Scientist: The surface our binder covers is a short strand, the faces of two helices and nearby loops on an Asp23/Gls24 family envelope stress response protein from Mycobacteriaceae.

The target sequence is: MAEIGPDVDPGERGRLTVRNRAVERITEAAALHAPGVHRHGSGLGRLAGRELPRIDVDVAGDRVRADVEVAVEWGRPLADTAAAVRREITDALTHHGGLVVDGVRVHVAAVIPPSAQPQRSVT

The starting 92-residue minibinder is: NTLIINIYILLNGNFGVIDAEETEEGEEEEIEIEPDDENGYVTVRYTVRLRGSDSEDAESEEIFKAFRKAKKMAKKMAKKYRKLAKKAAKAQ

Predicted complex (target, then binder):
């Protein structure tokens, strides 16, 4: 295991690395936390590996690069939403993973029409 | 769905790893601790039942909470083992 770095608080000596599936799960959760991002492609899409968000992370030592495809609500400003997703992922990987984020690429692979979006239960 | 967070801490407390897996079996929240003296580490298995079907935001917050707790447990365990290692060295 590569040494992560010497900047550790006095009460938190030693190193803690977040790896593999944990990094993927944190990234996915961060993407879904961004306003207007939703799971998309249920059922057969999940079996065919086409569900969104699609997460691809490359972790090397204490560094990570993420390539993410998301589904965004109709009517959302797509560029702003993609920027928010990038920020959410960077913050989550830094905060929870202790990783240096080398890059986050976000692609909007689908726009979810109003009839398919989650709806509030008011009626 | 159930999130399983696996925490591996060296018995000298100087290094730890957090990883995760998922299963469809619904189990209650559970923390299992198993020392592996042959390999020189302790494993903490933290099982979390995800209940966030209400919204994706709620599910994400459950996941973040689980990893925050896992990180806190890992740091606490590492500190505990660093202290034990120091105490053992003084007893020699």
């Amino acid at each position: 295991m590569a040494e992560i770095g010497p900047d550790v608080d006095p009460g938190e000596r030693g190193r803690l690395t977040v790896r593999n599936r944990a990094v993927e799960r944190i990234t996915e959760a961060a993407a879904l936390h961004a306003p207007g991002v939703h799971r998309h492609g249920s059922g057969l899409g999940r079996l065919a590996g086409r569900e969104l968000p699609r997460i691809d992370v490359d972790v090397a030592g204490d560094r990570v690069r993420a390539d993410v495809e998301v589904a965004v609500e109709w009517g959302r400003p797509l560029a702003d939403t993609a920027a928010a997703v990038r920020r959410e992922i960077t913050d989550a990987l830094t905060h929870h993973g202790g990783l240096v984020v080398d890059g986050v690429r976000v692609h909007v692979a689908a726009v979810i029409p109003p009839s398919a979006q989650p709806q509030r239960s008011v009626t | 769905n159930t999130l399983i967070i696996n925490i591996y801490i060296l018995l000298n407390g100087n290094f730890g790893v957090i990883d995760a897996e998922e299963t469809e079996e619904g189990e209650e929240e559970e923390i299992e601790i198993e020392p592996d003296d042959e390999n020189g580490y302790v494993t903490v298995r933290y099982t979390v039942r995800l209940r966030g079907s209400d919204s994706e935001d709620a599910e994400s917050e459950e996941i973040f909470k689980a990893f925050r707790k896992a990180k806190k447990m890992a740091k606490k365990m590492a500190k505990k083992y660093r202290k034990l290692a120091k105490k053992a060295a003084k007893a020699q």

Colleague: Every structure here is a model, and every binding outcome is a prediction drawn from such models rather than a measurement. Each mutant is built on the running best and compared with it.

Scientist: Binder Glu22 forms a salt bridge with target Arg25, and binder Glu61 hydrogen-bonds to target His33. How does Glu22→His + Glu61→Gly affect binding strength?

Colleague: Predicted binding strength decreases sharply, and no reliable bound arrangement emerges. Both acidic contacts are probably lost, and glycine may loosen the binder's helix.

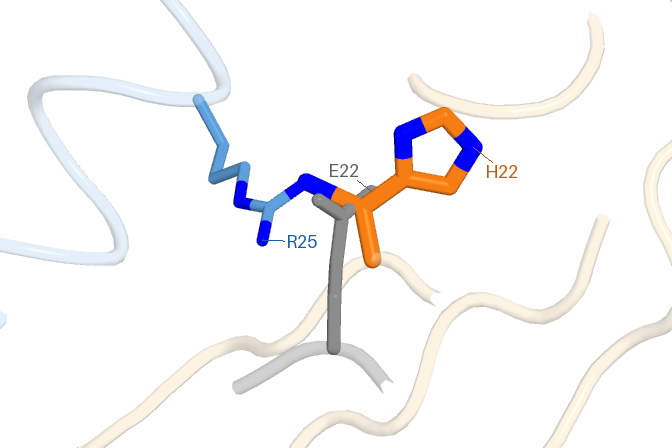
Glu22→His beside target Arg25, with the old side chain gray, the new one orange and target residues blue. Throughout, dashed lines are the polar contacts of just the one model drawn; the text follows the consensus of the predictions, so the two can differ.

Scientist: Binder Ile18 pairs its backbone with the target strand and rests against Leu16 and Val18 there. Binder Glu56 hydrogen-bonds to target His38 and the Arg39 backbone. Which way does Ile18→Arg + Glu56→Gln shift affinity?

Colleague: Steeply downward, by prediction, with the binder's placement uncertain. Arginine probably suits that hydrophobic patch poorly, though losing the glutamate's charge could also matter.

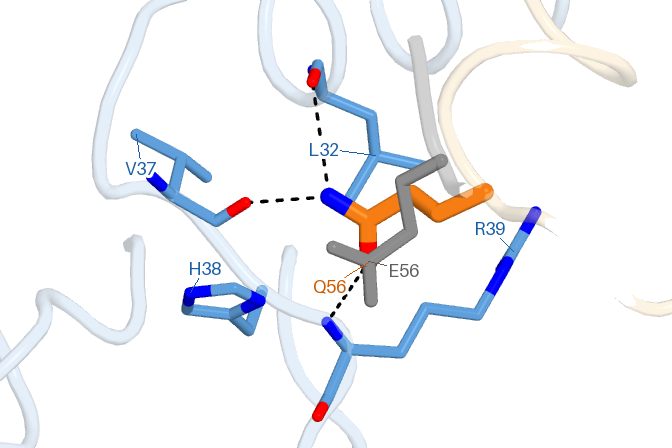
Glu56→Gln near target Leu32, Val37, His38 and Arg39.

Scientist: Binder Val17 touches target Arg19, while binder Phe64 sits among target Ala29, Ala30, His33, Ala92 and His96. I need something at least as good as the running best. Does Val17→Asp + Phe64→Lys qualify?

Colleague: No, it is predicted to fall far short, without a dependable complex. Putting a charge in the ring's largely nonpolar seat is a plausible cause.

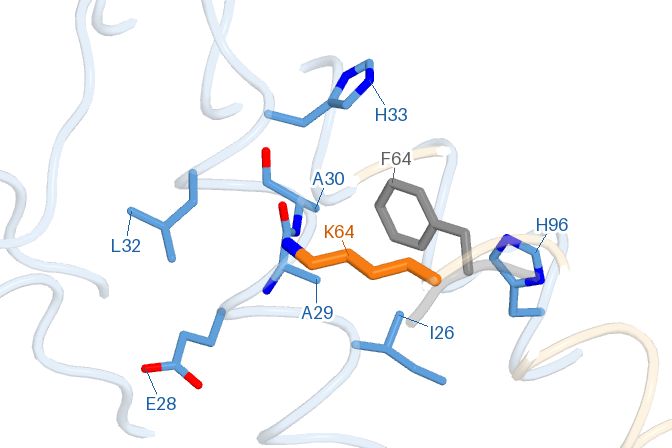
Phe64→Lys laid onto the earlier design's pose, near target Ala29, Ala30, His33 and His96.

Scientist: Binder Glu59 forms salt bridges with target Arg25 and Arg39, and binder Lys75 with target Glu12. Does Glu59→Gly + Lys75→Gln raise, lower or preserve binding?

Colleague: It lowers predicted binding. Gly59 makes no lasting contact, and Gln75 only grazes target Gly11. The missing salt bridges probably contribute, and hydrogen bonds to target Arg15 and His38 also disappear.

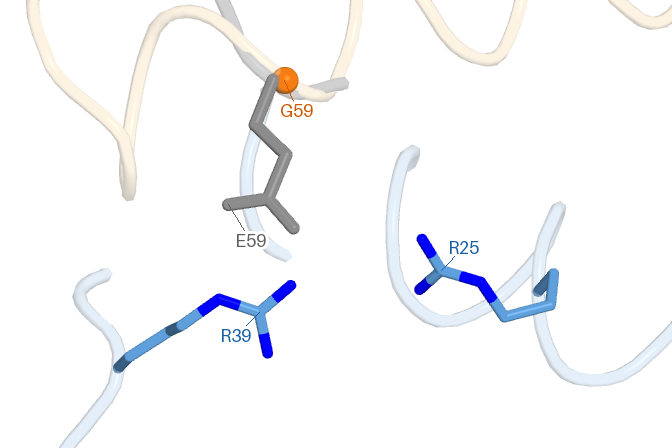
Glu59→Gly beside target Arg25 and Arg39.

Scientist: Binder Arg68 lies against target His96. What does Glu59→Leu + Arg68→His do, given Glu59's two arginine partners?

Colleague: Computed binding strength decreases greatly, and the model cannot place the binder with confidence. Both mutants lacking Glu59 fare worse, suggesting that those arginines favor an acid, though neither isolates it.

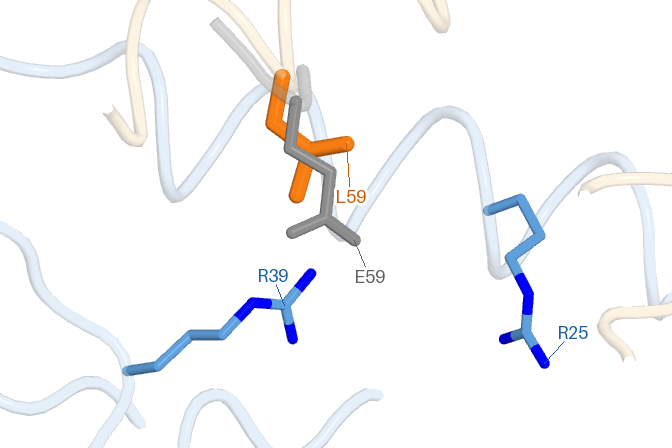
Glu59→Leu beside target Arg25 and Arg39.

Scientist: Binder Phe67 nestles against target Ala22, Ile26 and Arg25, the partner of binder Glu22. Where does Glu22→Lys + Phe67→Tyr move affinity?

Colleague: Expected affinity drops a long way, and the docking is unresolved. Lysine may repel Arg25, and tyrosine's hydroxyl may crowd the ring's site.

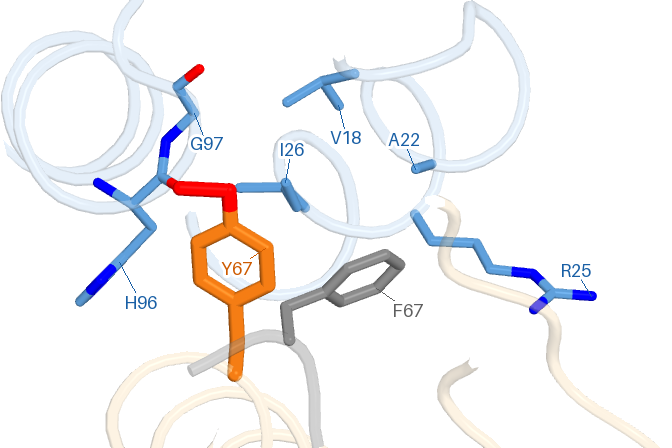
Phe67→Tyr among target Val18, Ala22, Arg25, Ile26 and His96.

Scientist: On the binder's strand, Phe15 touches target Arg15 and Ala20 touches target Ala22. Does Phe15→Glu + Ala20→Tyr at least match the running best?

Colleague: Yes, it is predicted to surpass it, and both replacements carry forward. Glu15 only brushes Arg15, while Tyr20 spreads over target Arg21, Ala22 and Arg25, hydrogen-bonding to the last. That broader contact may help, but the replacements' contributions cannot be separated.

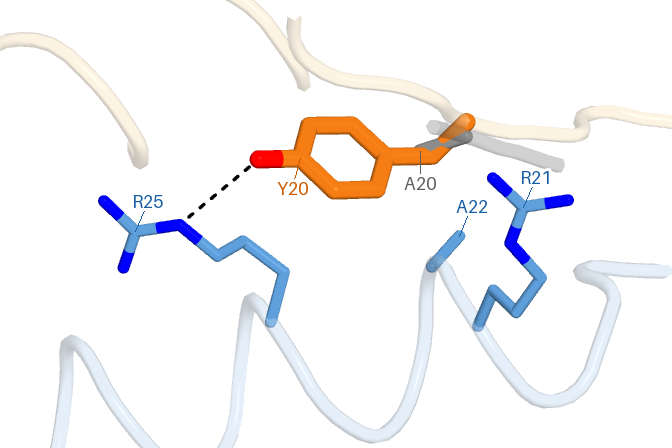
Ala20→Tyr beside target Arg21, Ala22 and Arg25.

Scientist: In the binder's helix, Ser60 and Lys71 hydrogen-bond to the backbones of target Ala29 and His95, respectively. Is binding raised, lowered or preserved by Ser60→Val + Lys71→Gly?

Colleague: Modelled binding is greatly lowered, leaving no trustworthy structure of the pair. Neither new residue can make those side-chain hydrogen bonds, which may explain it.

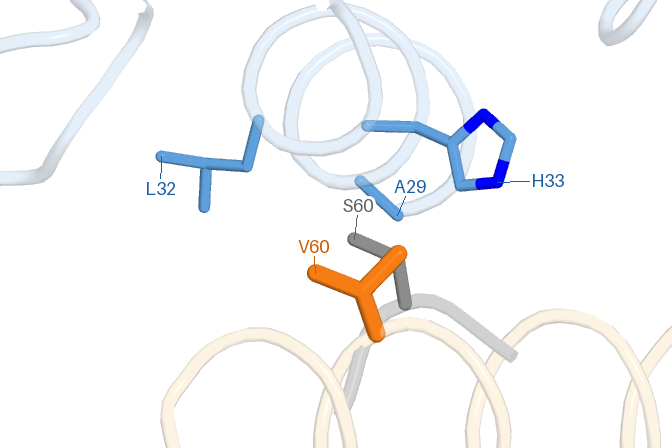
Ser60→Val near target Ala29, Leu32 and His33.

Scientist: Binder Ser60 also lies close against target His33, and binder Val17 still meets target Arg19. What is the impact of Val17→Asp + Ser60→Asp?

Colleague: Predicted strength decreases heavily, with no settled binding geometry. Charged aspartate cannot donate a hydrogen bond as serine does, and probably fits that tight spot badly.

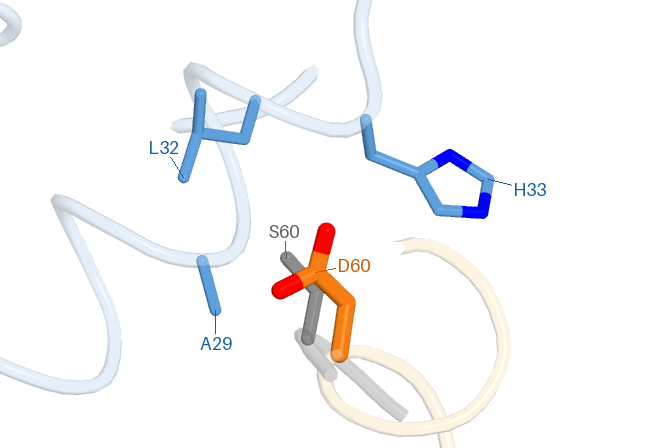
Ser60→Asp near target Ala29, Leu32 and His33.

Scientist: Which way does affinity go with Ser60→Asp + Arg68→Lys, changing that serine along with the binder arginine beside target His96?

Colleague: Far downward in the prediction, again without a credible complex. Every mutant replacing Ser60 does badly, which points to a need for its small hydroxyl side chain, although each carries another replacement.

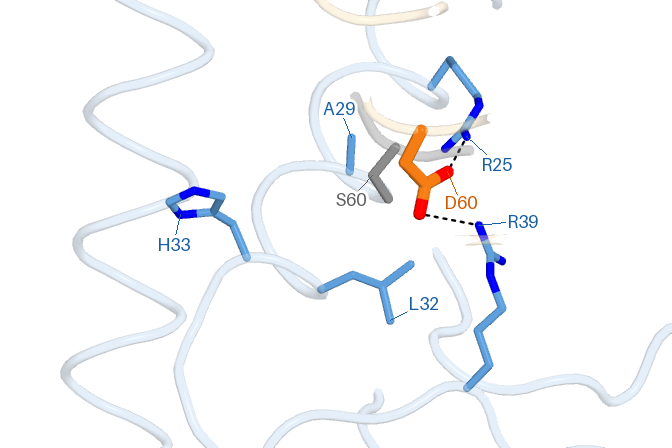
Ser60→Asp with target Arg25, Ala29, Leu32, His33 and Arg39.

Scientist: Binder Gly16 makes backbone hydrogen bonds with target Arg15 and Thr17, and binder Arg82 touches target Pro10. Is Gly16→Tyr + Arg82→Trp as good as the running best?

Colleague: No, its predicted binding falls far short. Tyr16 keeps the backbone bonds and meets target Gly14 and Leu16, while Trp82 reaches target Ile4 and Pro10. Binder Ala74 loses touch with Leu16, hinting at crowding, but the contacts don't clearly explain so large a drop.

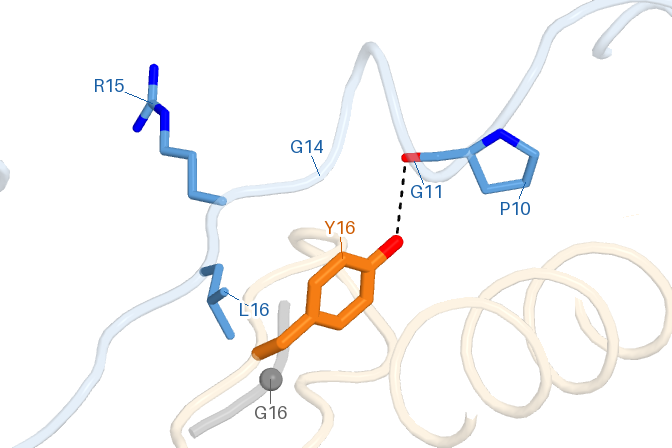
Gly16→Tyr near target Pro10, Gly14, Arg15 and Leu16.

Scientist: Glu22→Leu + Arg82→Leu changes the binder's partners for target Arg25 and Pro10. Does it raise, lower or preserve binding?

Colleague: It lowers computed binding severely, and the binder's position becomes uncertain. Histidine, lysine and leucine at binder position 22 all accompany large losses, consistent with the salt bridge mattering, though none appears alone.

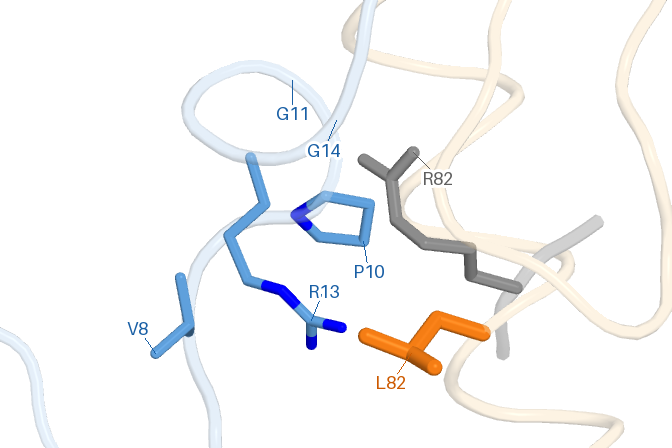
Arg82→Leu near target Val8, Pro10 and Arg13.

Scientist: Binder Asp57 only skims target Leu32 and His33, while binder Lys71 bonds to the target His95 backbone. How does Asp57→Ser + Lys71→Arg affect binding strength?

Colleague: Predicted strength increases, making this the running best. Ser57 settles against target His33, and Arg71 lies along target Leu16 and Gly97. A closer fit at either site may outweigh the loss of binder Glu59's salt bridge to target Arg39.

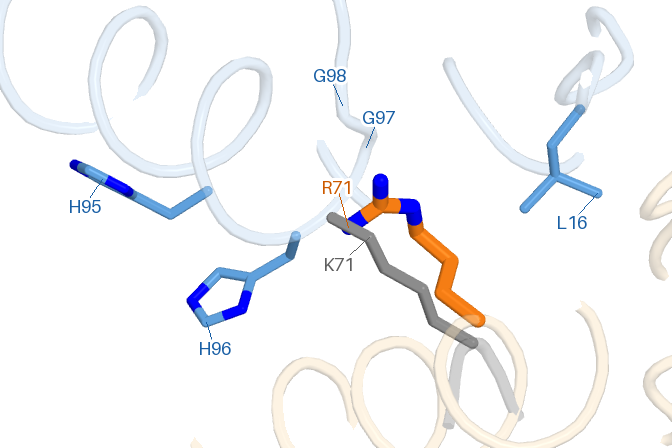
Lys71→Arg among target Leu16, His95, His96, Gly97 and Gly98.

Scientist: Asn14, in a binder loop, pairs its backbone with target Arg15, and binder Val17 leans on target Arg19. In which direction does Asn14→Val + Val17→Asp shift affinity?

Colleague: Downward; affinity is expected to drop. Yet Val14 keeps the backbone bond, and Asp17 adds a salt bridge with Arg19, so the contacts don't explain it. Aspartate's poor fit to strands might, and that agrees with the other Val17→Asp mutants.

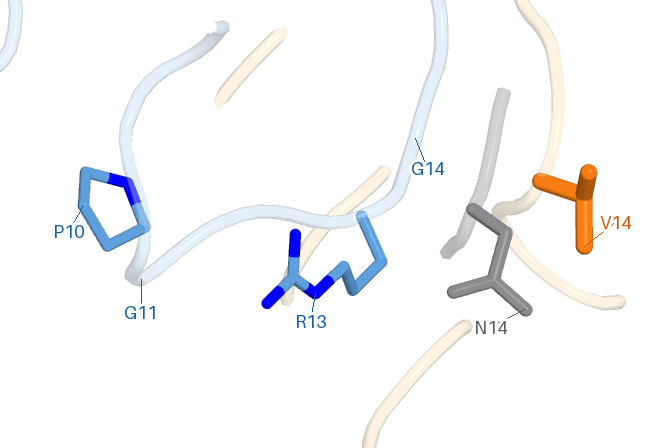
Asn14→Val near target Pro10, Gly11, Arg13 and Gly14.

Scientist: Binder Phe64 spans both target helices, and binder Arg71 contacts target Leu16 and Gly97. Does Phe64→Ser + Arg71→Tyr clear the bar set by the running best?

Colleague: No, the prediction puts it far below. Tyr71 meets target Leu16 and Val18, but Ser64 hardly reaches target Ala29 and His96. Target Arg25 also loses its bonds to binder Tyr20 and Glu59. Serine probably leaves a gap where the ring sat.

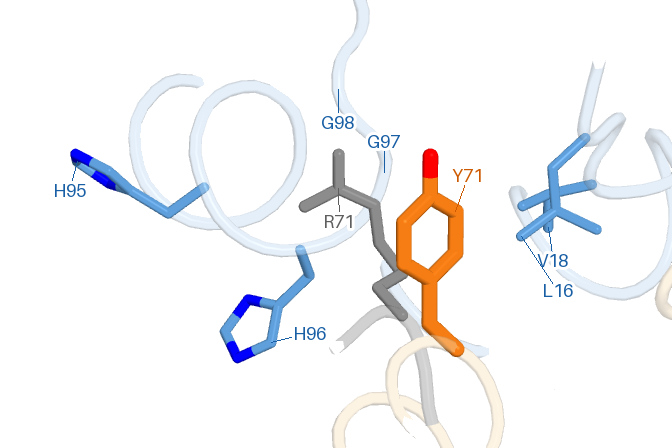
Arg71→Tyr near target Leu16, Val18, His95 and Gly97.

Scientist: Binder Ser57 rests on target His33, and binder Arg68 now has only slight contact with target His96. Does Ser57→Glu + Arg68→Leu raise, lower or preserve binding?

Colleague: It roughly preserves predicted binding, so the running best stays. Glu57 keeps the His33 contact and Leu68 sits against His96, suggesting that these positions tolerate varied chemistry.

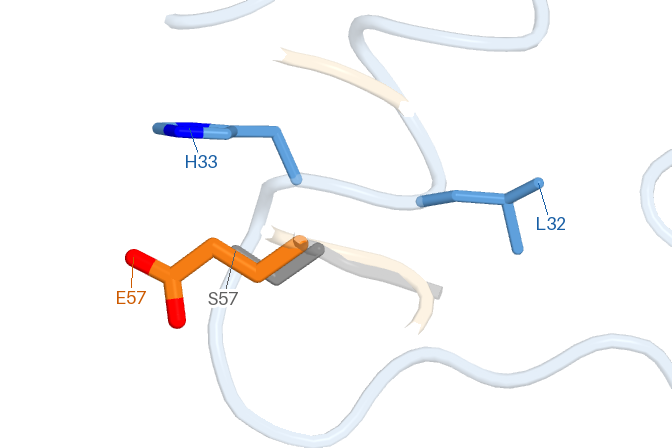
Ser57→Glu beside target Leu32 and His33.

Scientist: Binder Tyr20 covers target Arg21, Ala22 and Arg25, and binder Ala74 touches target Leu16. What is the impact of Tyr20→Ala + Ala74→Tyr?

Colleague: Modelled binding strength increases, and both replacements are kept. Ala20 touches only target Ala22, while Tyr74 lies against Leu16. The ring may cover that leucine more fully, though its effect isn't isolated. Tyr20 appears dispensable in this setting.

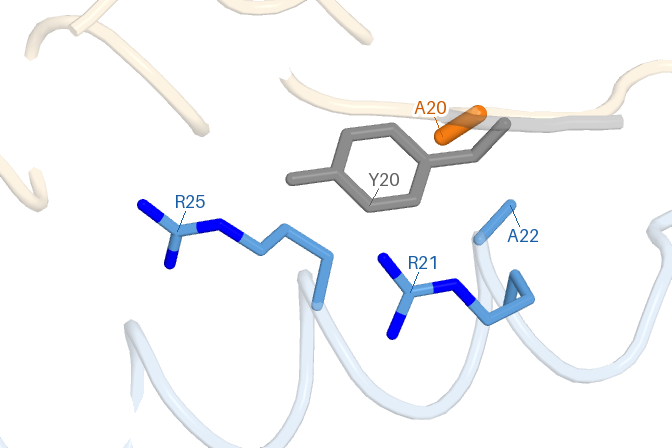
Tyr20→Ala beside target Arg21, Ala22 and Arg25.

Scientist: Which design is best overall?

Colleague: That last mutant, which has a confidently modelled interface and is predicted to bind far better than the start. It carries Phe15→Glu + Asp57→Ser + Lys71→Arg + Ala74→Tyr, with Glu15 now forming a salt bridge to target Arg15.

Its sequence is: NTLIINIYILLNGNEGVIDAEETEEGEEEEIEIEPDDENGYVTVRYTVRLRGSDSESAESEEIFKAFRKARKMYKKMAKKYRKLAKKAAKAQ

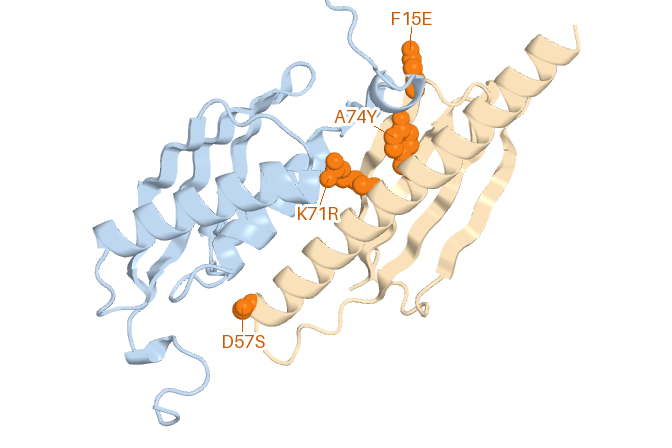
The final complex, with the target pale blue, the binder pale orange and side chains that differ from the start as orange spheres.

Scientist: So what does this target want from a binder?

Colleague: The predictions favor a strand that pairs with the target's own, using binder Gly16, Val17 and Ile18, beside a helix that sets Ile63, Phe64 and Phe67 against the target helices. They favor acidic Glu22 and Glu59 facing target Arg25, Glu56 by target His38, and a small hydrogen-bond donor, Ser60, at target Ala29. Farther along the binder's helix, they favor Arg71 near target His95 and Gly97, and Tyr74 over target Leu16. Binder positions 20, 57 and 68 look more flexible.

Because the replacements come in pairs, these preferences are inferences. They argue against bulk at binder position 16, aspartate at 17 or 60, positive charge at 18 or 64, shrinking Phe64, and removing the acids around target Arg25.